Antibody variants against a DUF3081 protein

The starting design is an antibody Fv that sits across the loops and neighbouring helix of a DUF3081 domain-containing protein from Alteromonadales.

Target: MKNQLDVSGLLAAFNKISQYGQRTESGYKLDGIEASSDFDGYTVYLSDGVSQLTVFFHNKYQLDTPDNAASERLLNKLTYIQTHEY

Starting design: VH: QVQLVQSGAEVAKPGTSVKLSCKASGYTSDLSGSQWVKQRPGQGLEWIGTIKYWKGKPGYAQKFQGKATLTADKSSKTVYMHLSSLASEDSAVYYCARWEIFDGELYIYWGQGTSVTVSS VL: DIVMTQSHLSMSTSLGDPVSITCKASQDVSDRLAWYQQKPGQSPRRLIYSNTERQIGVPDRFTGSGAGTDFTFTISSVQAEDLAVYYCQQSSRRQLTFGGGTKLEIK

Computed backbone of the complex, before any changes:
Amino acid sequence: MKNQLDVSGLLAAFNKISQYGQRTESGYKLDGIEASSDFDGYTVYLSDGVSQLTVFFHNKYQLDTPDNAASERLLNKLTYIQTHEY
Amino acid sequence: QVQLVQSGAEVAKPGTSVKLSCKASGYTSDLSGSQWVKQRPGQGLEWIGTIKYWKGKPGYAQKFQGKATLTADKSSKTVYMHLSSLASEDSAVYYCARWEIFDGELYIYWGQGTSVTVSS
Amino acid sequence: DIVMTQSHLSMSTSLGDPVSITCKASQDVSDRLAWYQQKPGQSPRRLIYSNTERQIGVPDRFTGSGAGTDFTFTISSVQAEDLAVYYCQQSSRRQLTFGGGTKLEIK
């Protein structure tokens, strides 16, 4: 049932946040998730303010989270954004 | 496809300033960004700084703090670099690059370079 | 500041042979390491990002490997068009730093 996180889906969520979100100092925010990038252009971030997912293209990512419940909240929101029509 | 066209060569006197431009054509997004790179004759590459999101807060290499200022104009798809207090060590070719993320893929494009010559 | 050292200023090789170019960081940079190619008179071109990821359109003969502080860029079979200067670049801690470059020549 639970699959490994799909980086392609994460980048799709990233693109939706950039298209439909509100501009912030660091990037764009949509449905409580802020999307931003580093100064290298290939390290991208998705955060709900509690947990942060760092995406290095093509099946590389790092999840910084205080506990499993926090990580699930972030991942569930990203799945919602990925599939929601805006 | 994105093409980057940089402004023409500059000849400037010491103590003055120049403003270089880098104009994009084709697809651009709001999460794209641009980096600037310096190369003196016969020397290697140096990162100057990066500006993200057309309006993002730029980041600079420590060496270029106060020397270089990056700005961007989304409507003209142009990024600018202002170089102040020009000295002989600022004589170099300056390259811009822009990345775009589209459909899960990363693209990076380079301008042709702008030569700056600081002469007395 | 993180210093990126490419120990060889130049390397000579023959067409069809493999070649490896090394880059050492003064501090751990994780996977935030890129490789650039610059042919004479041309703009730089990024070939590898995130240590091992090829940019779209970059041939399979170009690979990156290593981790942390020790990185290697490999061309599995050198072609004539590969004659260039190769630079590593780290991007950790909101700073981007190039190595000094390694010039690839053909004997």

H: and L: mark heavy and light chain residues, numbered sequentially along each chain; residues without a prefix belong to the target. Both chains meet Phe39, Tyr42 and Phe57, while the heavy chain covers Phe14 and the light chain pairs charges with Asp38 and Lys60. All structures and outcomes here are predictions, with no measurements behind them. Each round modifies the incumbent, the best design so far, and is compared with it.

What do H:G33S and H:P58K do? The glycine has no steady contact, and the proline grazes Phe39. Predicted affinity increases, and both are kept. H:Ser33 packs against Phe39 and hydrogen-bonds to its backbone, while H:Lys58 stays peripheral. The new bond may help, though neither replacement is tested alone.

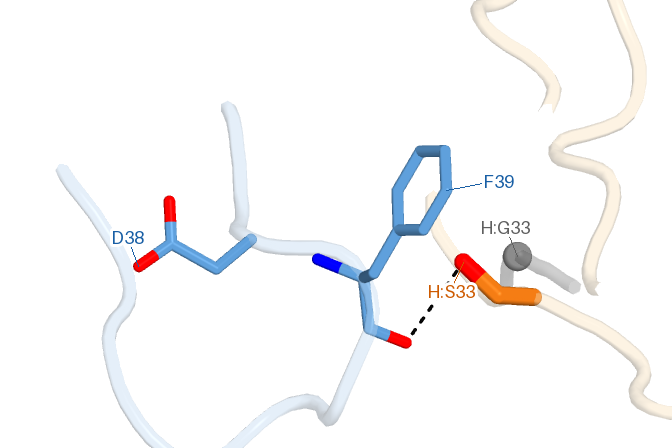
H:G33S beside Asp38 and Phe39, with the old side chain gray, the new one orange and target residues blue. Only one of the repeated predictions is pictured each time, with dashes for its possible hydrogen bonds; the text follows the consensus of the predictions, so the two can differ.

How do H:G104P and L:S91G fare? H:Gly104 brushes Ser8, Leu11 and Phe57, and L:Ser91 hydrogen-bonds to Asp40. The variant is expected to be a much weaker binder. The proline makes no lasting contact and may constrain its loop, while L:Gly91 lacks a hydroxyl to offer Asp40.

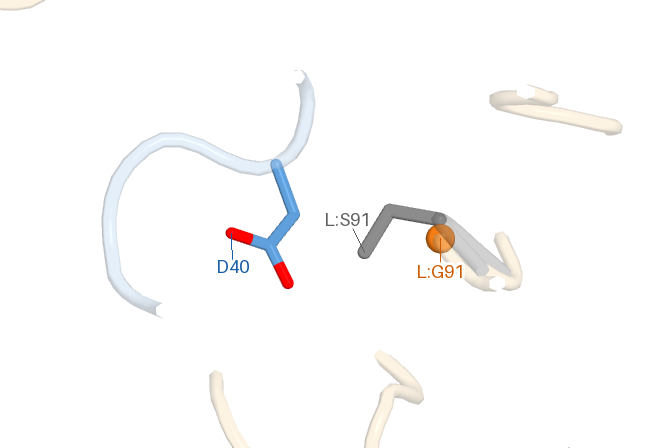
L:S91G near Asp40, with the old binder laid onto the new pose.

What follows from H:W99L? The tryptophan lies against Ser37, Asp40 and Gly41 and hydrogen-bonds to the Phe39 backbone. Predicted affinity decreases. Leucine only skims Asp40 and Gly41, suggesting that this loop suits the broad indole ring and its hydrogen-bond donor.

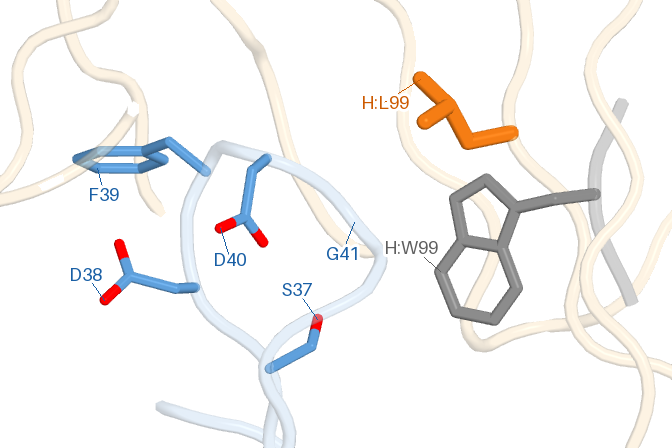
H:W99L beside the stretch from Ser37 to Gly41.

What about H:W54E, where the tryptophan rests against Arg23? This design is expected to be a stronger binder and becomes the incumbent. Glutamate hardly reaches Arg23, while L:Leu96 gains contact with Phe39. A negative charge near arginine may be favorable, but no salt bridge appears to explain the gain.

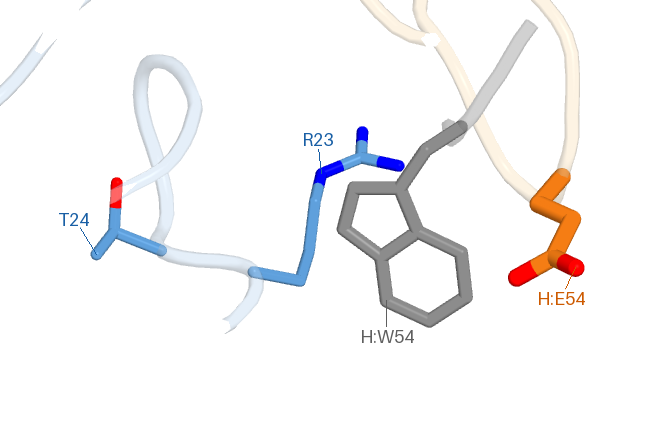
H:W54E near Arg23 and Thr24.

What happens with H:S33A and L:Y49F? The serine bonds to the Phe39 backbone, and the framework tyrosine lies against Tyr42 and Phe57. Predicted affinity increases, and both carry forward. Alanine gives up the bond, which is evidently dispensable here. Phenylalanine keeps both aromatic neighbours and adds His58, a possible source of the pair's advantage.

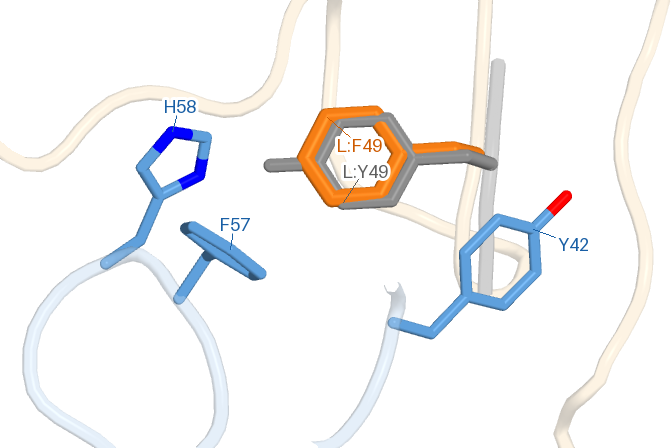
L:Y49F among Tyr42, Phe57 and His58.

How does the incumbent respond to H:L106Q and L:S91K? The leucine contacts Gly41, Tyr42 and Phe57; the serine bonds to Asp40. Predicted affinity decreases sharply. Glutamine retains the aromatic contacts and bonds to the Gly41 backbone, but lysine lies against Tyr42 without pairing with Asp40. Losing that bond and placing polar groups among aromatic rings may both cost.

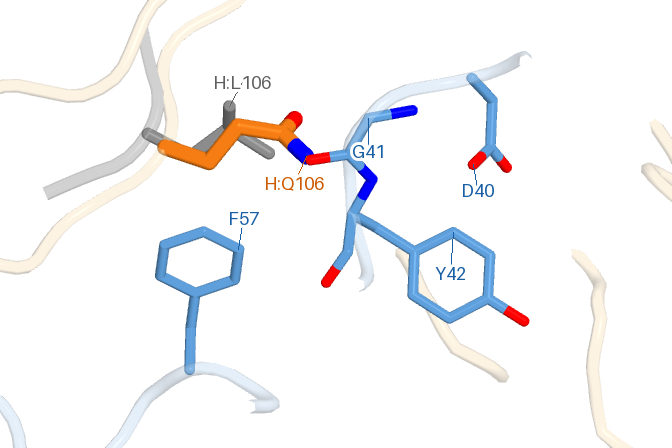
H:L106Q with Asp40, Gly41, Tyr42 and Phe57.

What comes of H:I101K with L:R94K? The isoleucine nestles against Leu11, Phe14 and Phe57, its backbone bonding to Asn15, and the arginine touches Phe39. A weaker binder is expected. L:Lys94 keeps Phe39, but H:Lys101 trades Phe14, Phe57 and Asn15 for Val44 and bonds to the backbone of Gly41, Tyr42, Val55 and Phe56. These probably fail to repay burying a charge in a hydrophobic patch.

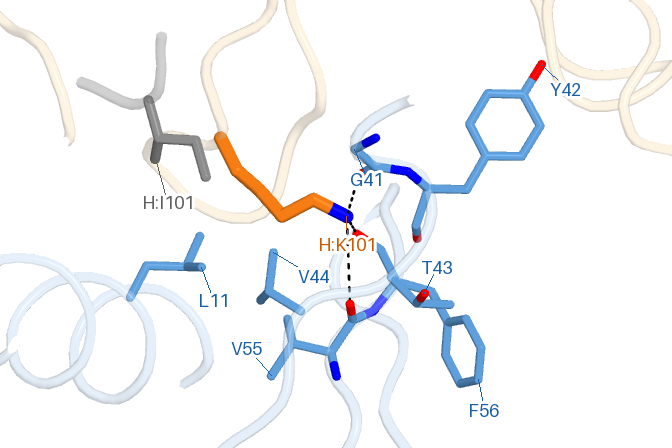
H:I101K with Leu11, Gly41 to Val44, Val55 and Phe56.

Where do H:K55E and L:R32Y lead? The lysine grazes Arg23, while the arginine forms salt bridges with Asp38 and Asp40 and bonds to Thr43. There is a large decrease in predicted affinity, and the pose shifts. Glutamate finds no steady partner, and tyrosine sits against His58 and Lys60. Lost charge pairing is a plausible cause.

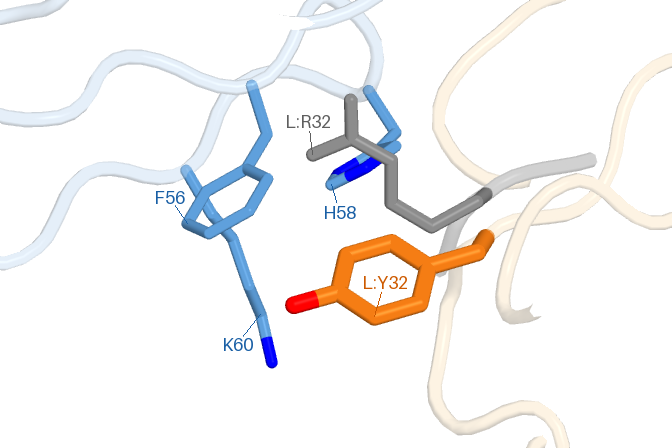
L:R32Y near Phe56, His58 and Lys60, with the old binder laid onto the new pose.

What is the effect of H:K52V and L:F49Y? The lysine bonds to Ser37 and touches Phe39; the phenylalanine meets Tyr42, Phe57 and His58. The result is expected to be a far weaker binder. Valine keeps Phe39 but loses both Ser37 bonds, while tyrosine retains the aromatic contacts and bonds to His58. Earlier incumbents carry this tyrosine, so valine seems the likelier cause.

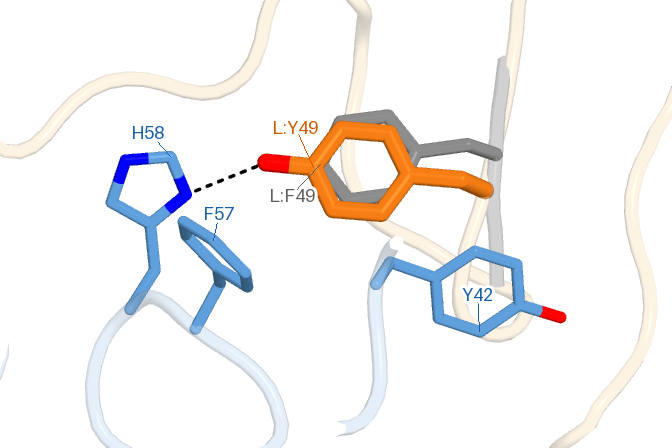
L:F49Y beside Tyr42, Phe57 and His58.

How does H:W99F compare, given the tryptophan's contacts with Ser37 and Phe39 to Gly41? Predicted affinity decreases greatly. Phenylalanine still covers Asp40 and Gly41, but misses Ser37 and cannot bond to the Phe39 backbone. As with leucine, hydrophobic bulk alone appears insufficient.

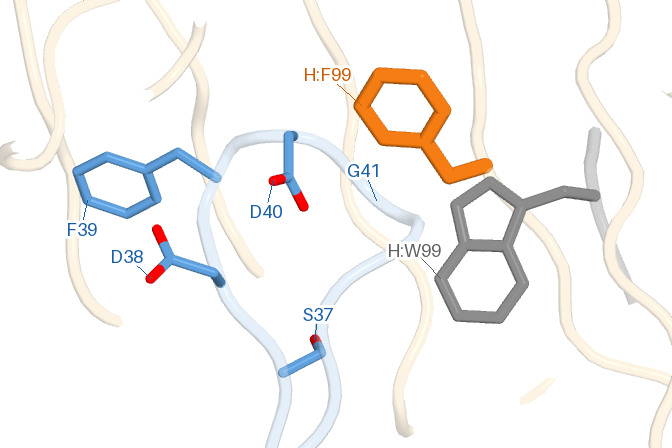
H:W99F beside the stretch from Ser37 to Gly41.

And H:W99L together with H:I101L? The tryptophan holds the Phe39 loop, and the isoleucine meets Leu11, Phe14, Asn15 and Phe57. A much weaker binder is predicted. H:Leu99 retains only Gly41, and H:Leu101 only Phe14 and Phe57. Shape may matter at both sites, although the second replacement is never isolated.

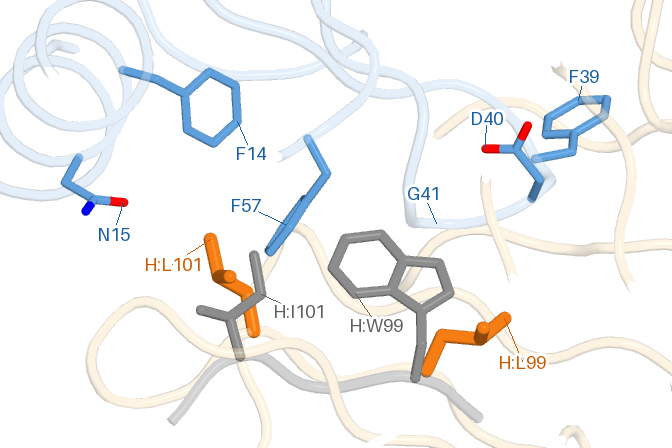
H:I101L and H:W99L near Phe14, Asn15, Phe39 to Gly41 and Phe57, with the old binder laid onto the new pose.

What do L:L33F and L:S50G bring, where both old residues just brush Tyr42? Predicted affinity decreases. Both new residues remain at the fringe of Tyr42, and L:Phe49 loses its His58 contact. These small differences do not clearly explain the result.

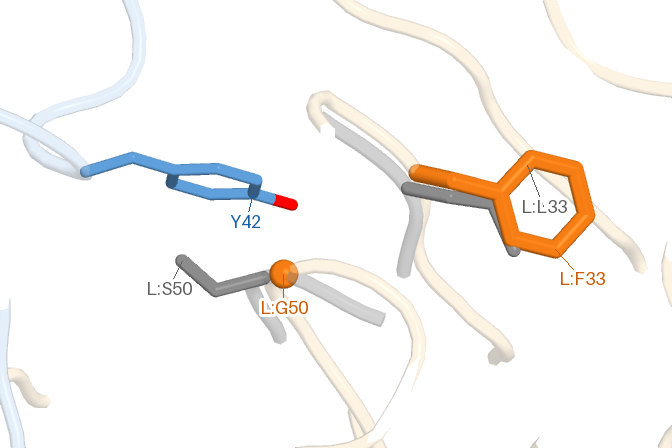
L:S50G and L:L33F near Tyr42.

How do L:R32S and L:S91Y play out? The arginine engages Asp38, Asp40 and Thr43, and the serine also bonds to Asp40. Predicted affinity decreases steeply, and the antibody changes position. L:Ser32 has no stable contact, and L:Tyr91 lies against Phe57. Removing two partners of the acidic loop probably loosens its anchoring.

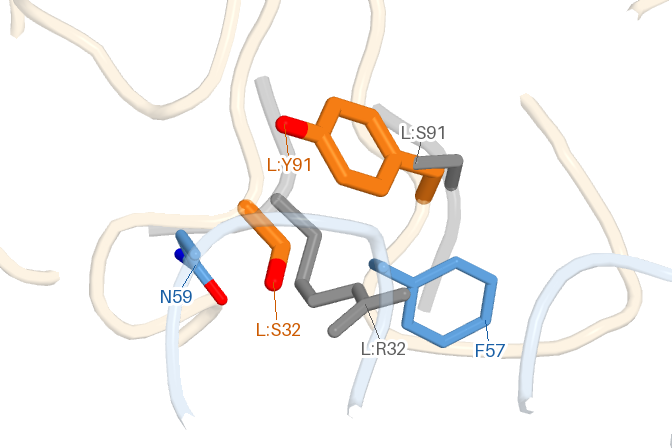
L:R32S and L:S91Y with Phe57 and Asn59, the old binder laid onto the new pose.

What of L:S50L with L:S91I? The first serine skims Tyr42, and the second bonds to Asp40. This pair is expected to make a far weaker binder. Leucine packs against Tyr42 and Phe57, and isoleucine against Asp40 and Tyr42. The added packing apparently cannot offset lost polar links to Asp40 and, elsewhere, His58 and Lys60.

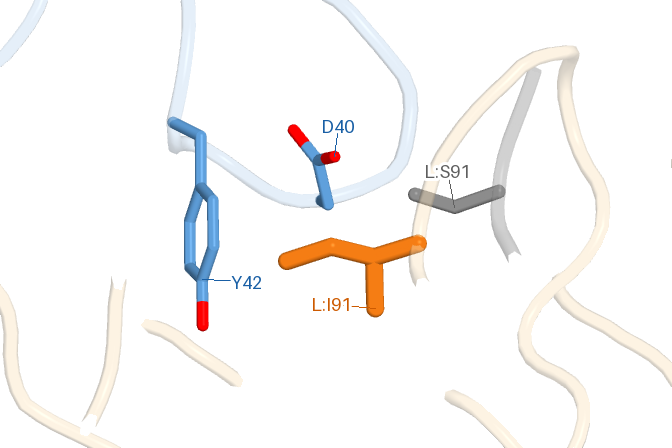
L:S91I beside Asp40 and Tyr42.

What results from H:T50I and L:F49N? The threonine touches Phe39, and the phenylalanine Tyr42, Phe57 and His58. Predicted affinity decreases by a wide margin. Isoleucine keeps Phe39, whereas asparagine bonds to Tyr42 but leaves the other two rings. The smaller, polar side chain probably covers this patch poorly, though either replacement could contribute.

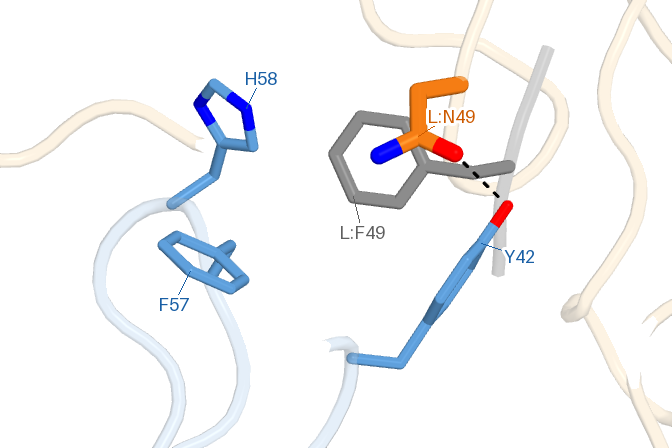
L:F49N with Tyr42, Phe57 and His58.

How do H:K55Q and L:L33V fare, where the old residues lightly touch Arg23 and Tyr42, respectively? Predicted affinity is essentially unchanged, so the incumbent stays. Glutamine rests against Gly27, and valine still grazes Tyr42. Both sites seem peripheral enough to accept these replacements.

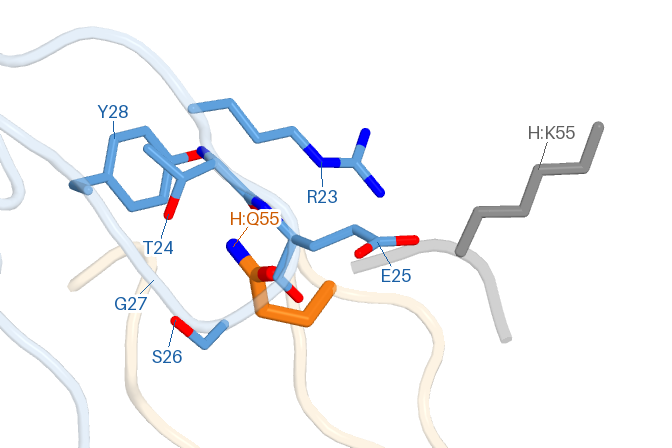
H:K55Q beside Arg23 to Tyr28, with the old binder laid onto the new pose.

What do H:Y53W and H:G104M do? The tyrosine brushes Arg23, and the glycine Ser8, Leu11 and Phe57. The variant is expected to be a weaker binder. Tryptophan makes no steady contact; methionine reaches Ser8, while H:Ile101 loses Leu11. Added bulk may disturb neighbouring contacts.

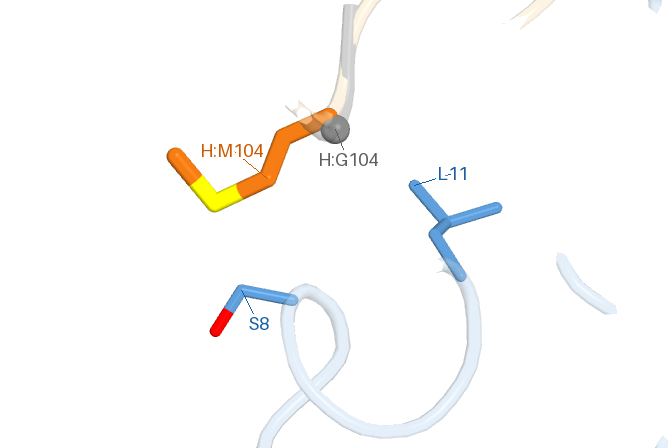
H:G104M near Ser8 and Leu11.

The best design overall is the incumbent from the fifth round, carrying H:G33A, H:W54E, H:P58K and L:Y49F. It is expected to be a much stronger binder than the start.

Final design: VH: QVQLVQSGAEVAKPGTSVKLSCKASGYTSDLSASQWVKQRPGQGLEWIGTIKYEKGKKGYAQKFQGKATLTADKSSKTVYMHLSSLASEDSAVYYCARWEIFDGELYIYWGQGTSVTVSS VL: DIVMTQSHLSMSTSLGDPVSITCKASQDVSDRLAWYQQKPGQSPRRLIFSNTERQIGVPDRFTGSGAGTDFTFTISSVQAEDLAVYYCQQSSRRQLTFGGGTKLEIK

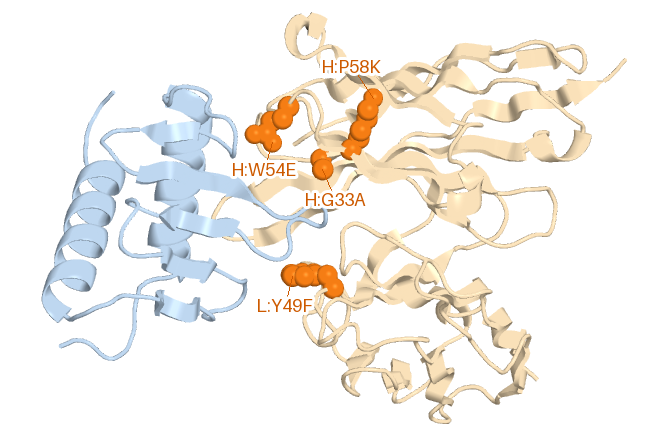
The final complex, with the target pale blue, the binder pale orange and side chains that differ from the start as orange spheres.

The predictions favor a binder that grips the stretch from Ser37 to Asp40 with well-placed donors and positive charge: H:Lys52 for Ser37, H:Trp99 for the Phe39 backbone, L:Arg32 for both aspartates and the small hydroxyl of L:Ser91 for Asp40. Around these they favor nonpolar packing, with H:Leu31 and H:Ile101 at Phe14, and H:Leu106 and L:Phe49 at Tyr42 and Phe57. At the rim near Arg23, H:Glu54 is preferred to tryptophan.

They argue against shrinking H:Trp99, removing the acidic loop's partners, or putting charges and amides into the hydrophobic contacts, even when new hydrogen bonds appear. The evidence is most direct for H:Trp99 and H:Glu54; the other preferences rest on paired replacements or modelled contacts alone.